A minibinder for the methyltransferase RsmD

The target was RsmD from Candidatus Schekmanbacteria, an enzyme that methylates guanine 966 of 16S rRNA. Its binding site was an exposed strand edge flanked by helices and loops.

Target sequence: MRIIGGIKGSQRIKSSKSRSLRPTMDRVRETVFNILGNRVSNASFLDLFAGTGSVGIEALSRGAREVVFVEKEFRTAKILRENLERLGLEKEGIILKMDFSKAIEAINRDGKQFDIIYIDPPYASGLCGESLKLLADFDIINQDGLILAEHFFKDKLHEMFGGLKLARIKKIGDTSISIFKKEMN

Starting minibinder, 90 residues: MKKLKMKSSDGDDVEIYLEKDEDGENEVVIELNGYEAGKINAKSKKPAAIIPPEFMPSTVSKLSKKKFSSLEEVLEFLKEEGIDLTLEED

This is the structural model for those sequences.
């Protein structure tokens, strides 16, 4: 798997999965960062289901100020850290080896907020909805921040989660990116 | 060698100890299951580290901002952060 853009563009990252598992994965990531545009520059970014880091590392490569990676599997977290070190990005990222719900609670206790939160759990897990419910209950997204949920296009998400409102859906092949924002008062 | 030890709620063995860097200053080393998960010192504001569930996201940043002269000081700091470890000597 390769970084698409930014200062680390074309460099490889180690992955735990087959190259052809999802033929649209590079296109989905390209579309995500085209949508985000200059919002990534100097942003605080949360990669809530980080895996080996493809999304959060892309954000760092494109100028994010920092990325917090959440990954519950120790073996995967080691690969993620090794990817960051190989790319010289180890000082801009921290890996929370914990479940996503524990991570949201810890970030909230810390009083930390993010400009961009990315949600890409295993397909058919229901965890996009669960993550959005928790994000509606805990105040970890900045007022003008964006929450992006990557999900199978047939797995429709609710349009509202507390004060979080669906602002846009983008379909790429069988994948949808649903973008949520805080409601304005 | 003195180390701080705990078992995380996910079942990982956590060990923390001090090492001297190239400039002779102490750095905090975190190991998970014998793997060096991070080296944290005053030169780095946000080092890439793998932290267990008991830590808060700011814990690594706070560790990197403090100078520790002993592992007992690290233990006291982590206790203030709500993290309970045992000081052991090998």
């Amino acid at each position: 798997m390769r970084i698409i853009g930014g200062i680390k563009g074309s460099q490889r990252i180690k992955s735990s999965k087959s190259r052809s598992l999802r033929p649209t994965m590079d296109r989905v990531r390209e579309t995500v960062f085209n949508i985000l545009g200059n919002r990534v520059s100097n942003a605080s970014f949360l990669d809530l289901f980080a895996g080996t880091g493809s999304v959060g590392i892309e954000a760092l490569s494109r100028g994010a100020r920092e990325v917090v990676f959440v990954e519950k599997e120790f073996r995967t977290a080691k690969i993620l850290r090794e990817n960051l070190e190989r790319l010289g990005l180890e000082k801009e990222g921290i890996i929370l080896k914990m479940d996503f719900s524990k991570a949201i609670e810890a970030i909230n206790r810390d009083g930390k907020q993010f400009d961009i939160i990315y949600i890409d759990p295993p397909y058919a897990s229901g965890l996009c909805g669960e993550s959005l419910k928790l994000l509606a209950d805990f105040d970890i997204i900045n007022q003008d921040g964006l929450i992006l949920a990557e999900h199978f296009f047939k797995d429709k998400l609710h349009e509202m989660f507390g004060g979080l409102k669906l602002a846009r859906i983008k379909k790429i092949g069988d994948t949808s990116i649903s973008i949520f924002k805080k409601e304005m008062n | 060698m003195k180390k701080l030890k705990m078992k995380s709620s996910d079942g990982d063995d956590v060990e923390i100890y001090l090492e001297k860097d190239e400039d002779g200053e102490n750095e905090v080393v975190i190991e998970l299951n014998g793997y060096e998960a991070g080296k944290i010192n005053a030169k780095s504001k946000k080092p890439a580290a793998i932290i267990p569930p008991e830590f808060m996201p700011s814990t690594v940043s706070k560790l990197s901002k403090k100078k520790f002269s002993s592992l007992e000081e690290v233990l006291e700091f982590l206790k203030e952060e709500g993290i309970d470890l045992t000081l052991e000597e090998d």

Binder residues 49 to 51 paired with the target strand running from Ile95 to Lys97. On one side lay the target helix bearing Phe74 and Arg81, and on the other the helix bearing Asp110. All structures and effects on binding were computed, not measured.

The first mutant carried A49M, P57W and V60F. Binder Ala49 had bonded to the backbone of target Ile95, while Pro57 touched target Ala106, Ile107 and Asp110, and Val60 touched Ile94. Given these edits, the binder was predicted to bind about as well, and the starting design remained the incumbent. Met49 kept the backbone bond, Trp57 met target Ile94 and Lys112, and Phe60 found no lasting partner, so gains and losses may have cancelled.

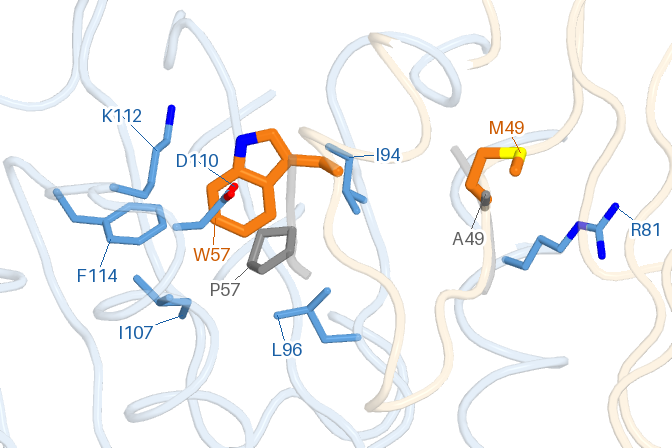
P57W and A49M near target Arg81, Ile94 and Lys112, with old side chains gray, new ones orange and target residues blue. Each close-up shows one of several predicted models, with close polar atoms joined by dashes; only those that persist from model to model count as bonds in the text.

Next came D10G, P53K and F55Y. Binder Asp10 had formed salt bridges with target Lys97 and Lys102, Pro53 had rested on target Met98, and Phe55 had grazed the surface. The edits seemed to diminish predicted affinity greatly. No reliable complex emerged, perhaps because an acid was removed and a lysine added near a positive patch.

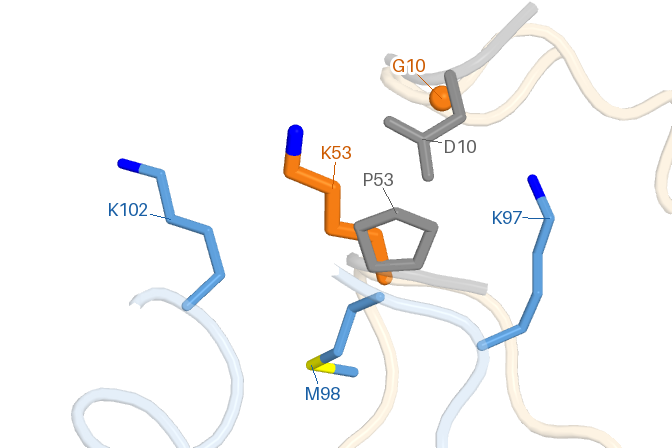
P53K and D10G beside target Lys97, Met98 and Lys102.

N33W, A37T and S58Q replaced binder residues that had engaged target Phe74, Arg81 and Asp110, respectively. Should these edits be made, the prediction ran, recognition would deteriorate sharply. Trp33 and Thr37 both lay against Phe74, but position 37 lost its backbone bond to Arg81, and Gln58 held Asp110 by its backbone alone. The missing hydrogen bonds plausibly contributed.

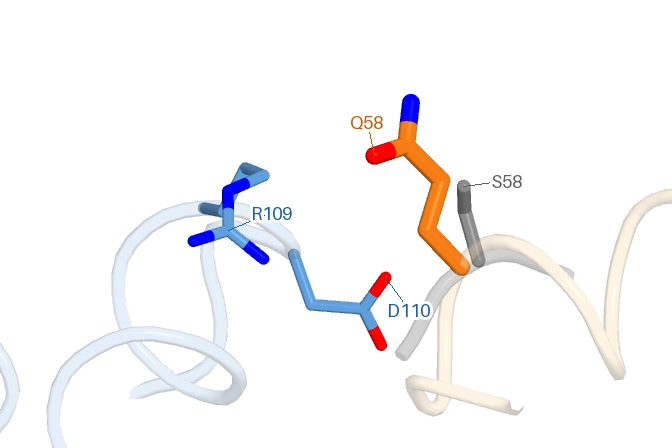
S58Q near target Arg109 and Asp110, with the old binder laid onto the new pose.

Another mutant combined I50Y, P53Y and V60I. Binder Ile50 had nestled among target Ala77, Lys78, Arg81, Ile95 and Lys97, while Pro53 and Val60 touched target Met98 and Ile94. So edited, the binder was expected to bind far worse. It could not be placed with confidence, possibly because tyrosine was too large for the hollow that held isoleucine.

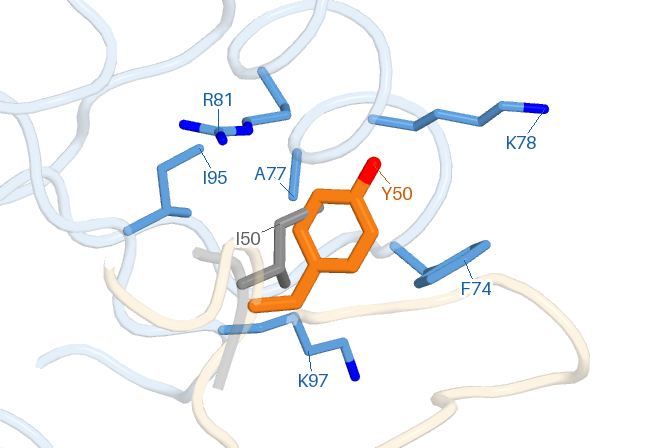
I50Y among target Ala77, Lys78, Arg81, Ile95 and Lys97.

D12E, K46R and F55Y followed. Binder Asp12, on the second strand, had paired with target Lys97, whereas the loop residues Lys46 and Phe55 hardly reached the target. The set appeared to lower computed affinity. Glu12 kept the salt bridge, and Arg46 gained one to target Glu66, along with backbone bonds to Lys91 and Glu92. Its nearness to positive target Lys112, and the loss of binder Asn33's contact with Phe74, may have outweighed these gains.

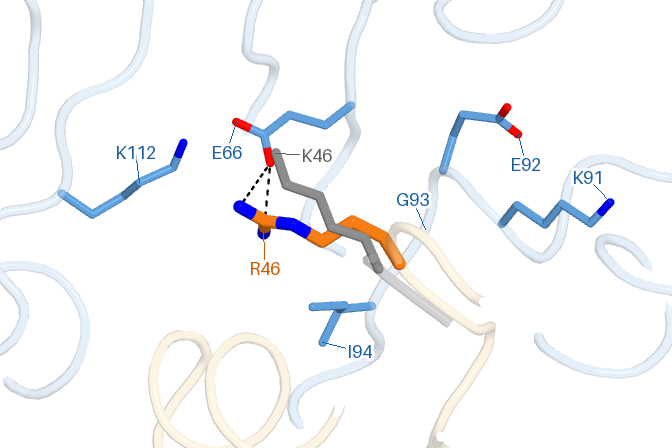
K46R near target Glu66, Lys91, Glu92 and Lys112.

Y35N, I51A and P53E were tried together. Binder Tyr35 had covered target Phe74 and Lys78, Ile51 had lain against target Ile94 and Leu96, and Pro53 against Met98. With these edits, recognition was predicted to deteriorate severely. No dependable pose was found, probably because nonpolar surface was stripped from several places at once.

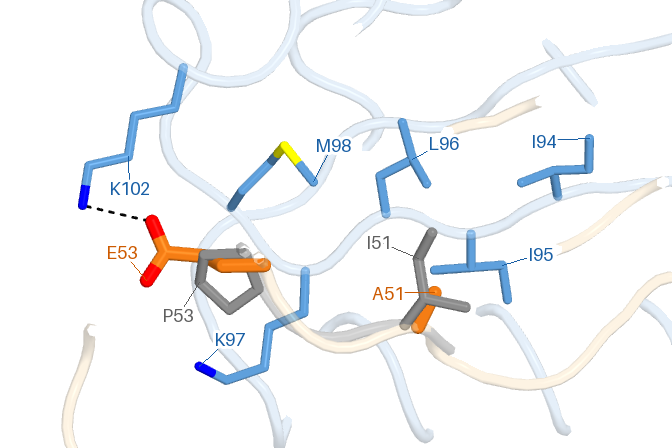
I51A and P53E along target Ile94 to Met98.

The next mutant bore D12E, F55I and S58A. Binder Asp12 had bridged to target Lys97, Phe55 had brushed target Met98 and Ala106, and Ser58, in the first helix, had hydrogen-bonded to Asp110. This binder was expected to bind worse. The salt bridge survived, but Ile55 made no steady contact and Ala58 lacked the hydroxyl that had held Asp110, a plausible source of the decline.

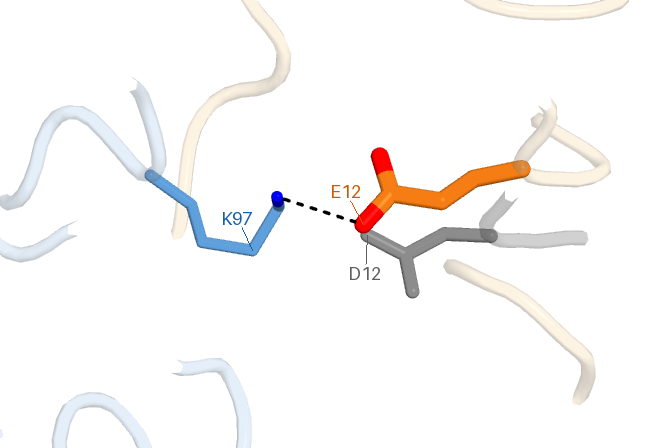
D12E beside target Lys97.

K46S, P47L and A48G altered consecutive binder loop residues. Lys46 and Pro47 had skimmed target Glu90, while Ala48 touched target Leu84 and Glu90 and bonded through its backbone to Arg81 and Glu90. The edits seemed to enhance predicted affinity, and this mutant became the incumbent. Leu47 settled against target Leu84, Leu89 and Gly93, and Gly48 kept Arg81 while pairing with the backbone of Gly93. Glycine's flexibility may have let the loop seat the leucine on this nonpolar patch.

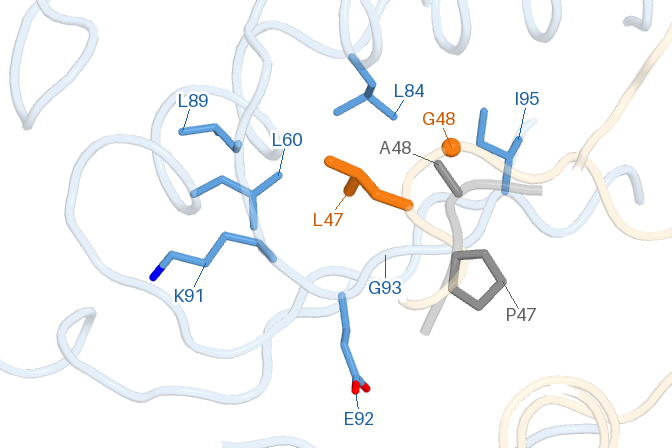
P47L and A48G near target Leu84, Leu89 and Gly93.

To that design were added A49F, I51V and M56R. Binder Ala49 and Ile51 had paired with the target strand, and Met56 had leaned on target Asp110. Should these edits be made, recognition was predicted to improve, and they too were carried into the incumbent. Phe49 and Val51 preserved the pairing, and Arg56 formed a salt bridge with Asp110 despite the like charge of target Arg109. Binder Lys45 also gained a bridge to target Glu92. The new ion pairs offered a likely explanation, though no edit was tested alone.

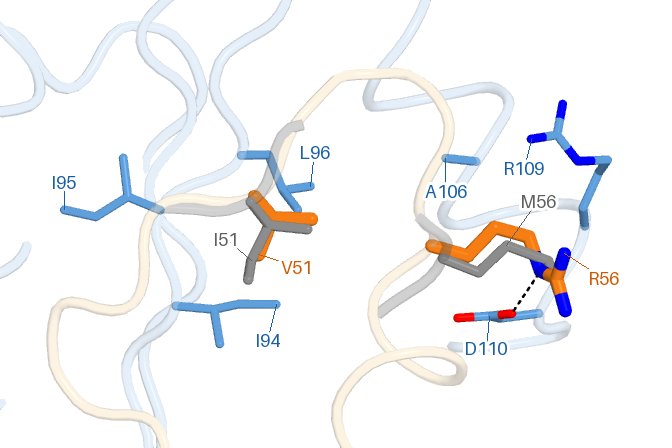
I51V and M56R near target Leu96, Arg109 and Asp110.

Y35D, G48V and P52E came next. Binder Tyr35 had spanned target Phe74, Lys78 and Arg81, Gly48 had bonded to target Arg81 and Gly93, and Pro52 had made only glancing contact. Given these edits, the binder was predicted to bind much worse. Asp35 retained only Phe74, and Val48 lost its backbone bonds, suggesting that a branched side chain did not suit the loop.

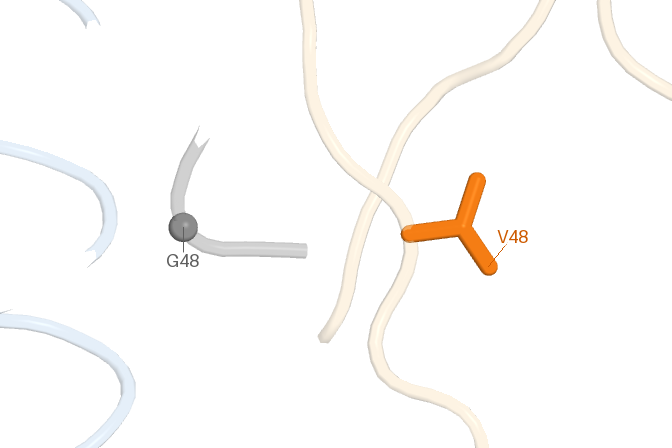
G48V, with the old binder laid onto the new pose and no target residue near enough to draw.

A further mutant carried D12R, L47M and R56D. Binder Asp12 and Arg56 had paired with target Lys97 and Asp110, and Leu47 had occupied the patch around target Leu84. The combination seemed to diminish modelled affinity drastically. No trustworthy complex was obtained, but both charge reversals would be expected to turn attraction into repulsion, obscuring any effect of the methionine.

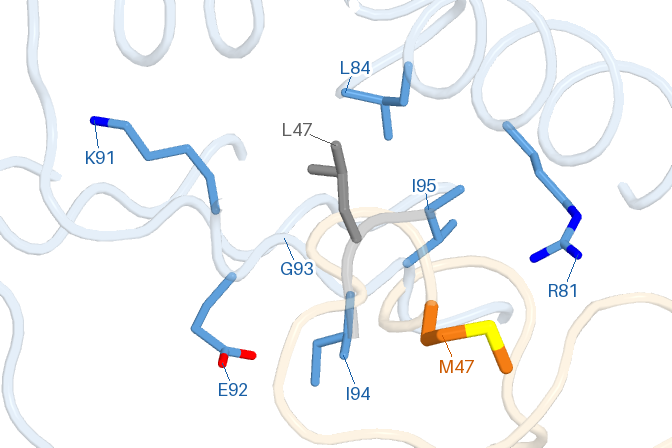
L47M near target Arg81, Leu84 and Gly93, with the mutant laid onto the earlier design's pose.

Y35Q, G48F and I50T changed three binder residues that had all contacted target Arg81, Ile50 doing so from its hollow. Were they made, recognition was expected to deteriorate markedly. Gln35 touched only target Phe74, Thr50 only Phe74 and Lys97, and Phe48 exchanged its backbone bonds for contact with Leu84 and Gly93. The added ring apparently could not repay the lost bonds and packing.

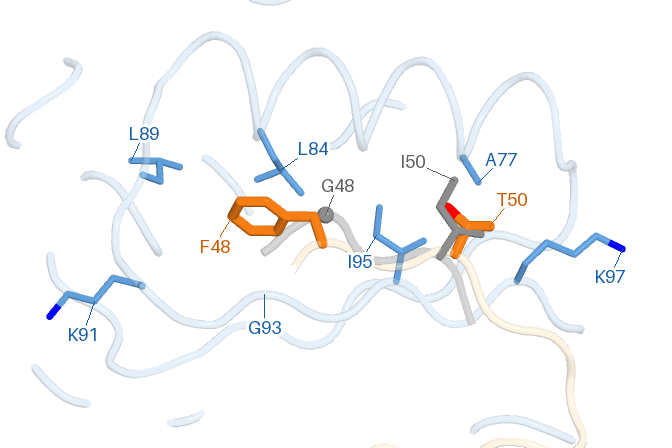
G48F and I50T near target Ala77, Leu84, Gly93 and Lys97.

S9Q, D12Q and P57V followed. Binder Ser9 had no stable partner, Asp12 held target Lys97, and Pro57 by now rested on target Ile94 and Leu96. With these edits the binder was predicted to bind far worse. Both glutamines merely grazed the target, while Val57 met target Leu96, Lys112 and Asp110. Losing the charge at position 12 probably contributed.

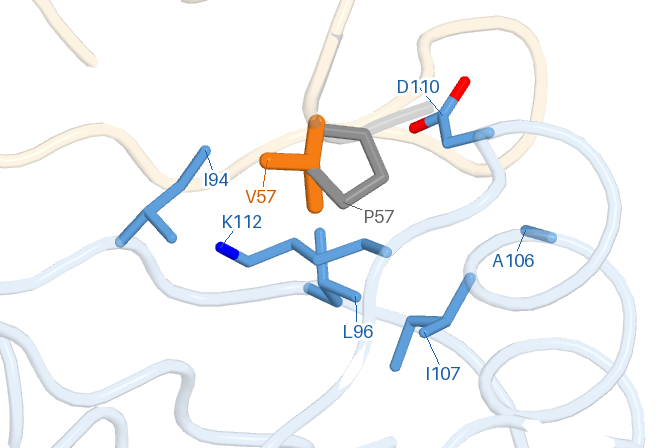
P57V near target Ile94, Leu96, Asp110 and Lys112.

Another mutant joined K45A, P57S and V60A. Binder Lys45 had bridged to target Glu92, Pro57 had covered target Ile94 and Leu96, and Val60 had just reached Ile94. The edits appeared to reduce computed affinity steeply. Ser57 kept Leu96 and hydrogen-bonded to target Asp110, but neither alanine held a contact. Binder Ser46 also released Glu92 and Leu47 left Leu84, suggesting that the loop had loosened.

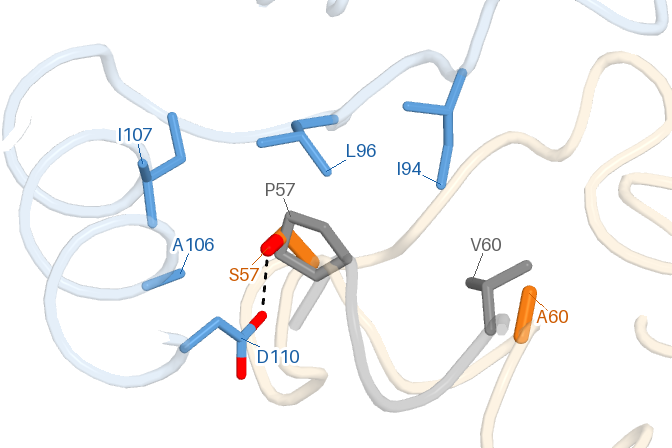
P57S and V60A near target Ile94, Leu96 and Asp110.

G48A and V51I restored two starting residues, alongside P57L. Binder Gly48 had bonded to target Arg81 and Gly93, while Val51 and Pro57 both touched target Leu96. Should these edits be made, recognition was predicted to deteriorate. Ile51 and Leu57 added contacts with target Ile94 and Val68, respectively, but Ala48 lost the Gly93 bond and binder Lys45 its salt bridge. The seating of the loop may have mattered more than extra packing.

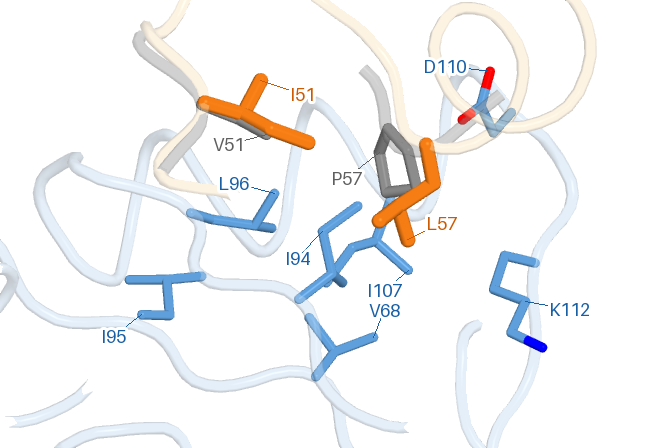
P57L and V51I near target Val68, Ile94 and Leu96.

K45H, P52V and P57K were also combined. Binder Lys45 had engaged target Lys91 and Glu92, Pro52 had brushed target Lys97 and Met98, and Pro57 had lain on Ile94 and Leu96. This binder was expected to bind far worse. Lys57 reached target Glu66 but left Leu96, Val52 stayed marginal, and His45 had no steady partner. The new salt bridge seemingly failed to make up for the lost hold on Glu92 or the rigidity of the prolines.

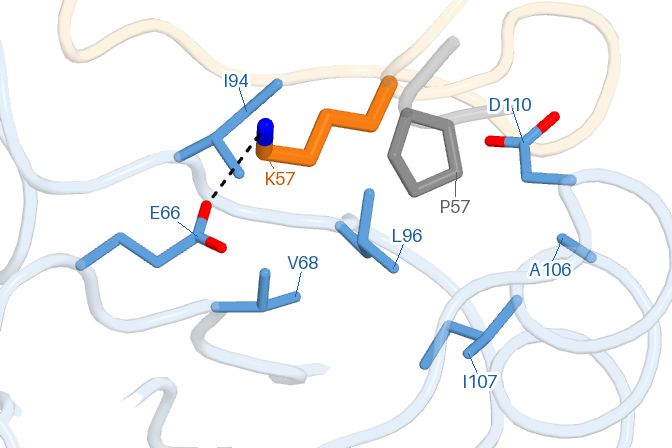
P57K near target Glu66, Ile94, Leu96 and Asp110.

The best design therefore carried K46S, P47L, A48G, A49F, I51V and M56R. It had a confidently modelled interface and was predicted to bind far better than the start.

Final sequence: MKKLKMKSSDGDDVEIYLEKDEDGENEVVIELNGYEAGKINAKSKSLGFIVPPEFRPSTVSKLSKKKFSSLEEVLEFLKEEGIDLTLEED

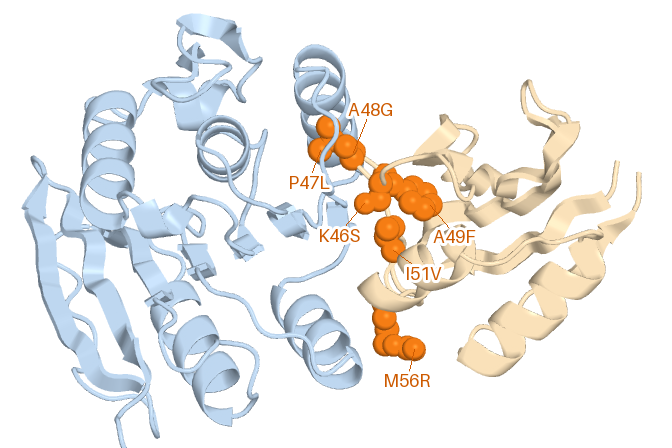
The final complex, with the target pale blue, the binder pale orange and side chains that differ from the start as orange spheres.

The predictions favored a binder whose residues 48 to 51 paired with the backbone of target Gly93, Ile95 and Lys97. The preferred segment had leucine at 47 against target Leu84 and Leu89, glycine at 48, isoleucine in the hollow at 50 and a branched nonpolar residue at 51. Binder Tyr35 covered the helix bearing Phe74, and prolines at 53 and 57 covered nonpolar surface, although a mutant with tryptophan at 57 was tolerated early on. Around this core, binder Asp10 and Asp12 met target Lys97, binder Lys45 and Ser46 met target Glu92, and binder Arg56 and Ser58 met target Asp110.

The predictions disfavored mutants that removed or reversed those charges, lengthened Asp12, replaced Ser58, put a side chain at 48, placed tyrosine or threonine at 50, or exchanged Tyr35 for a smaller polar residue. Because the edits always came in groups, each preference at a single position remained an inference.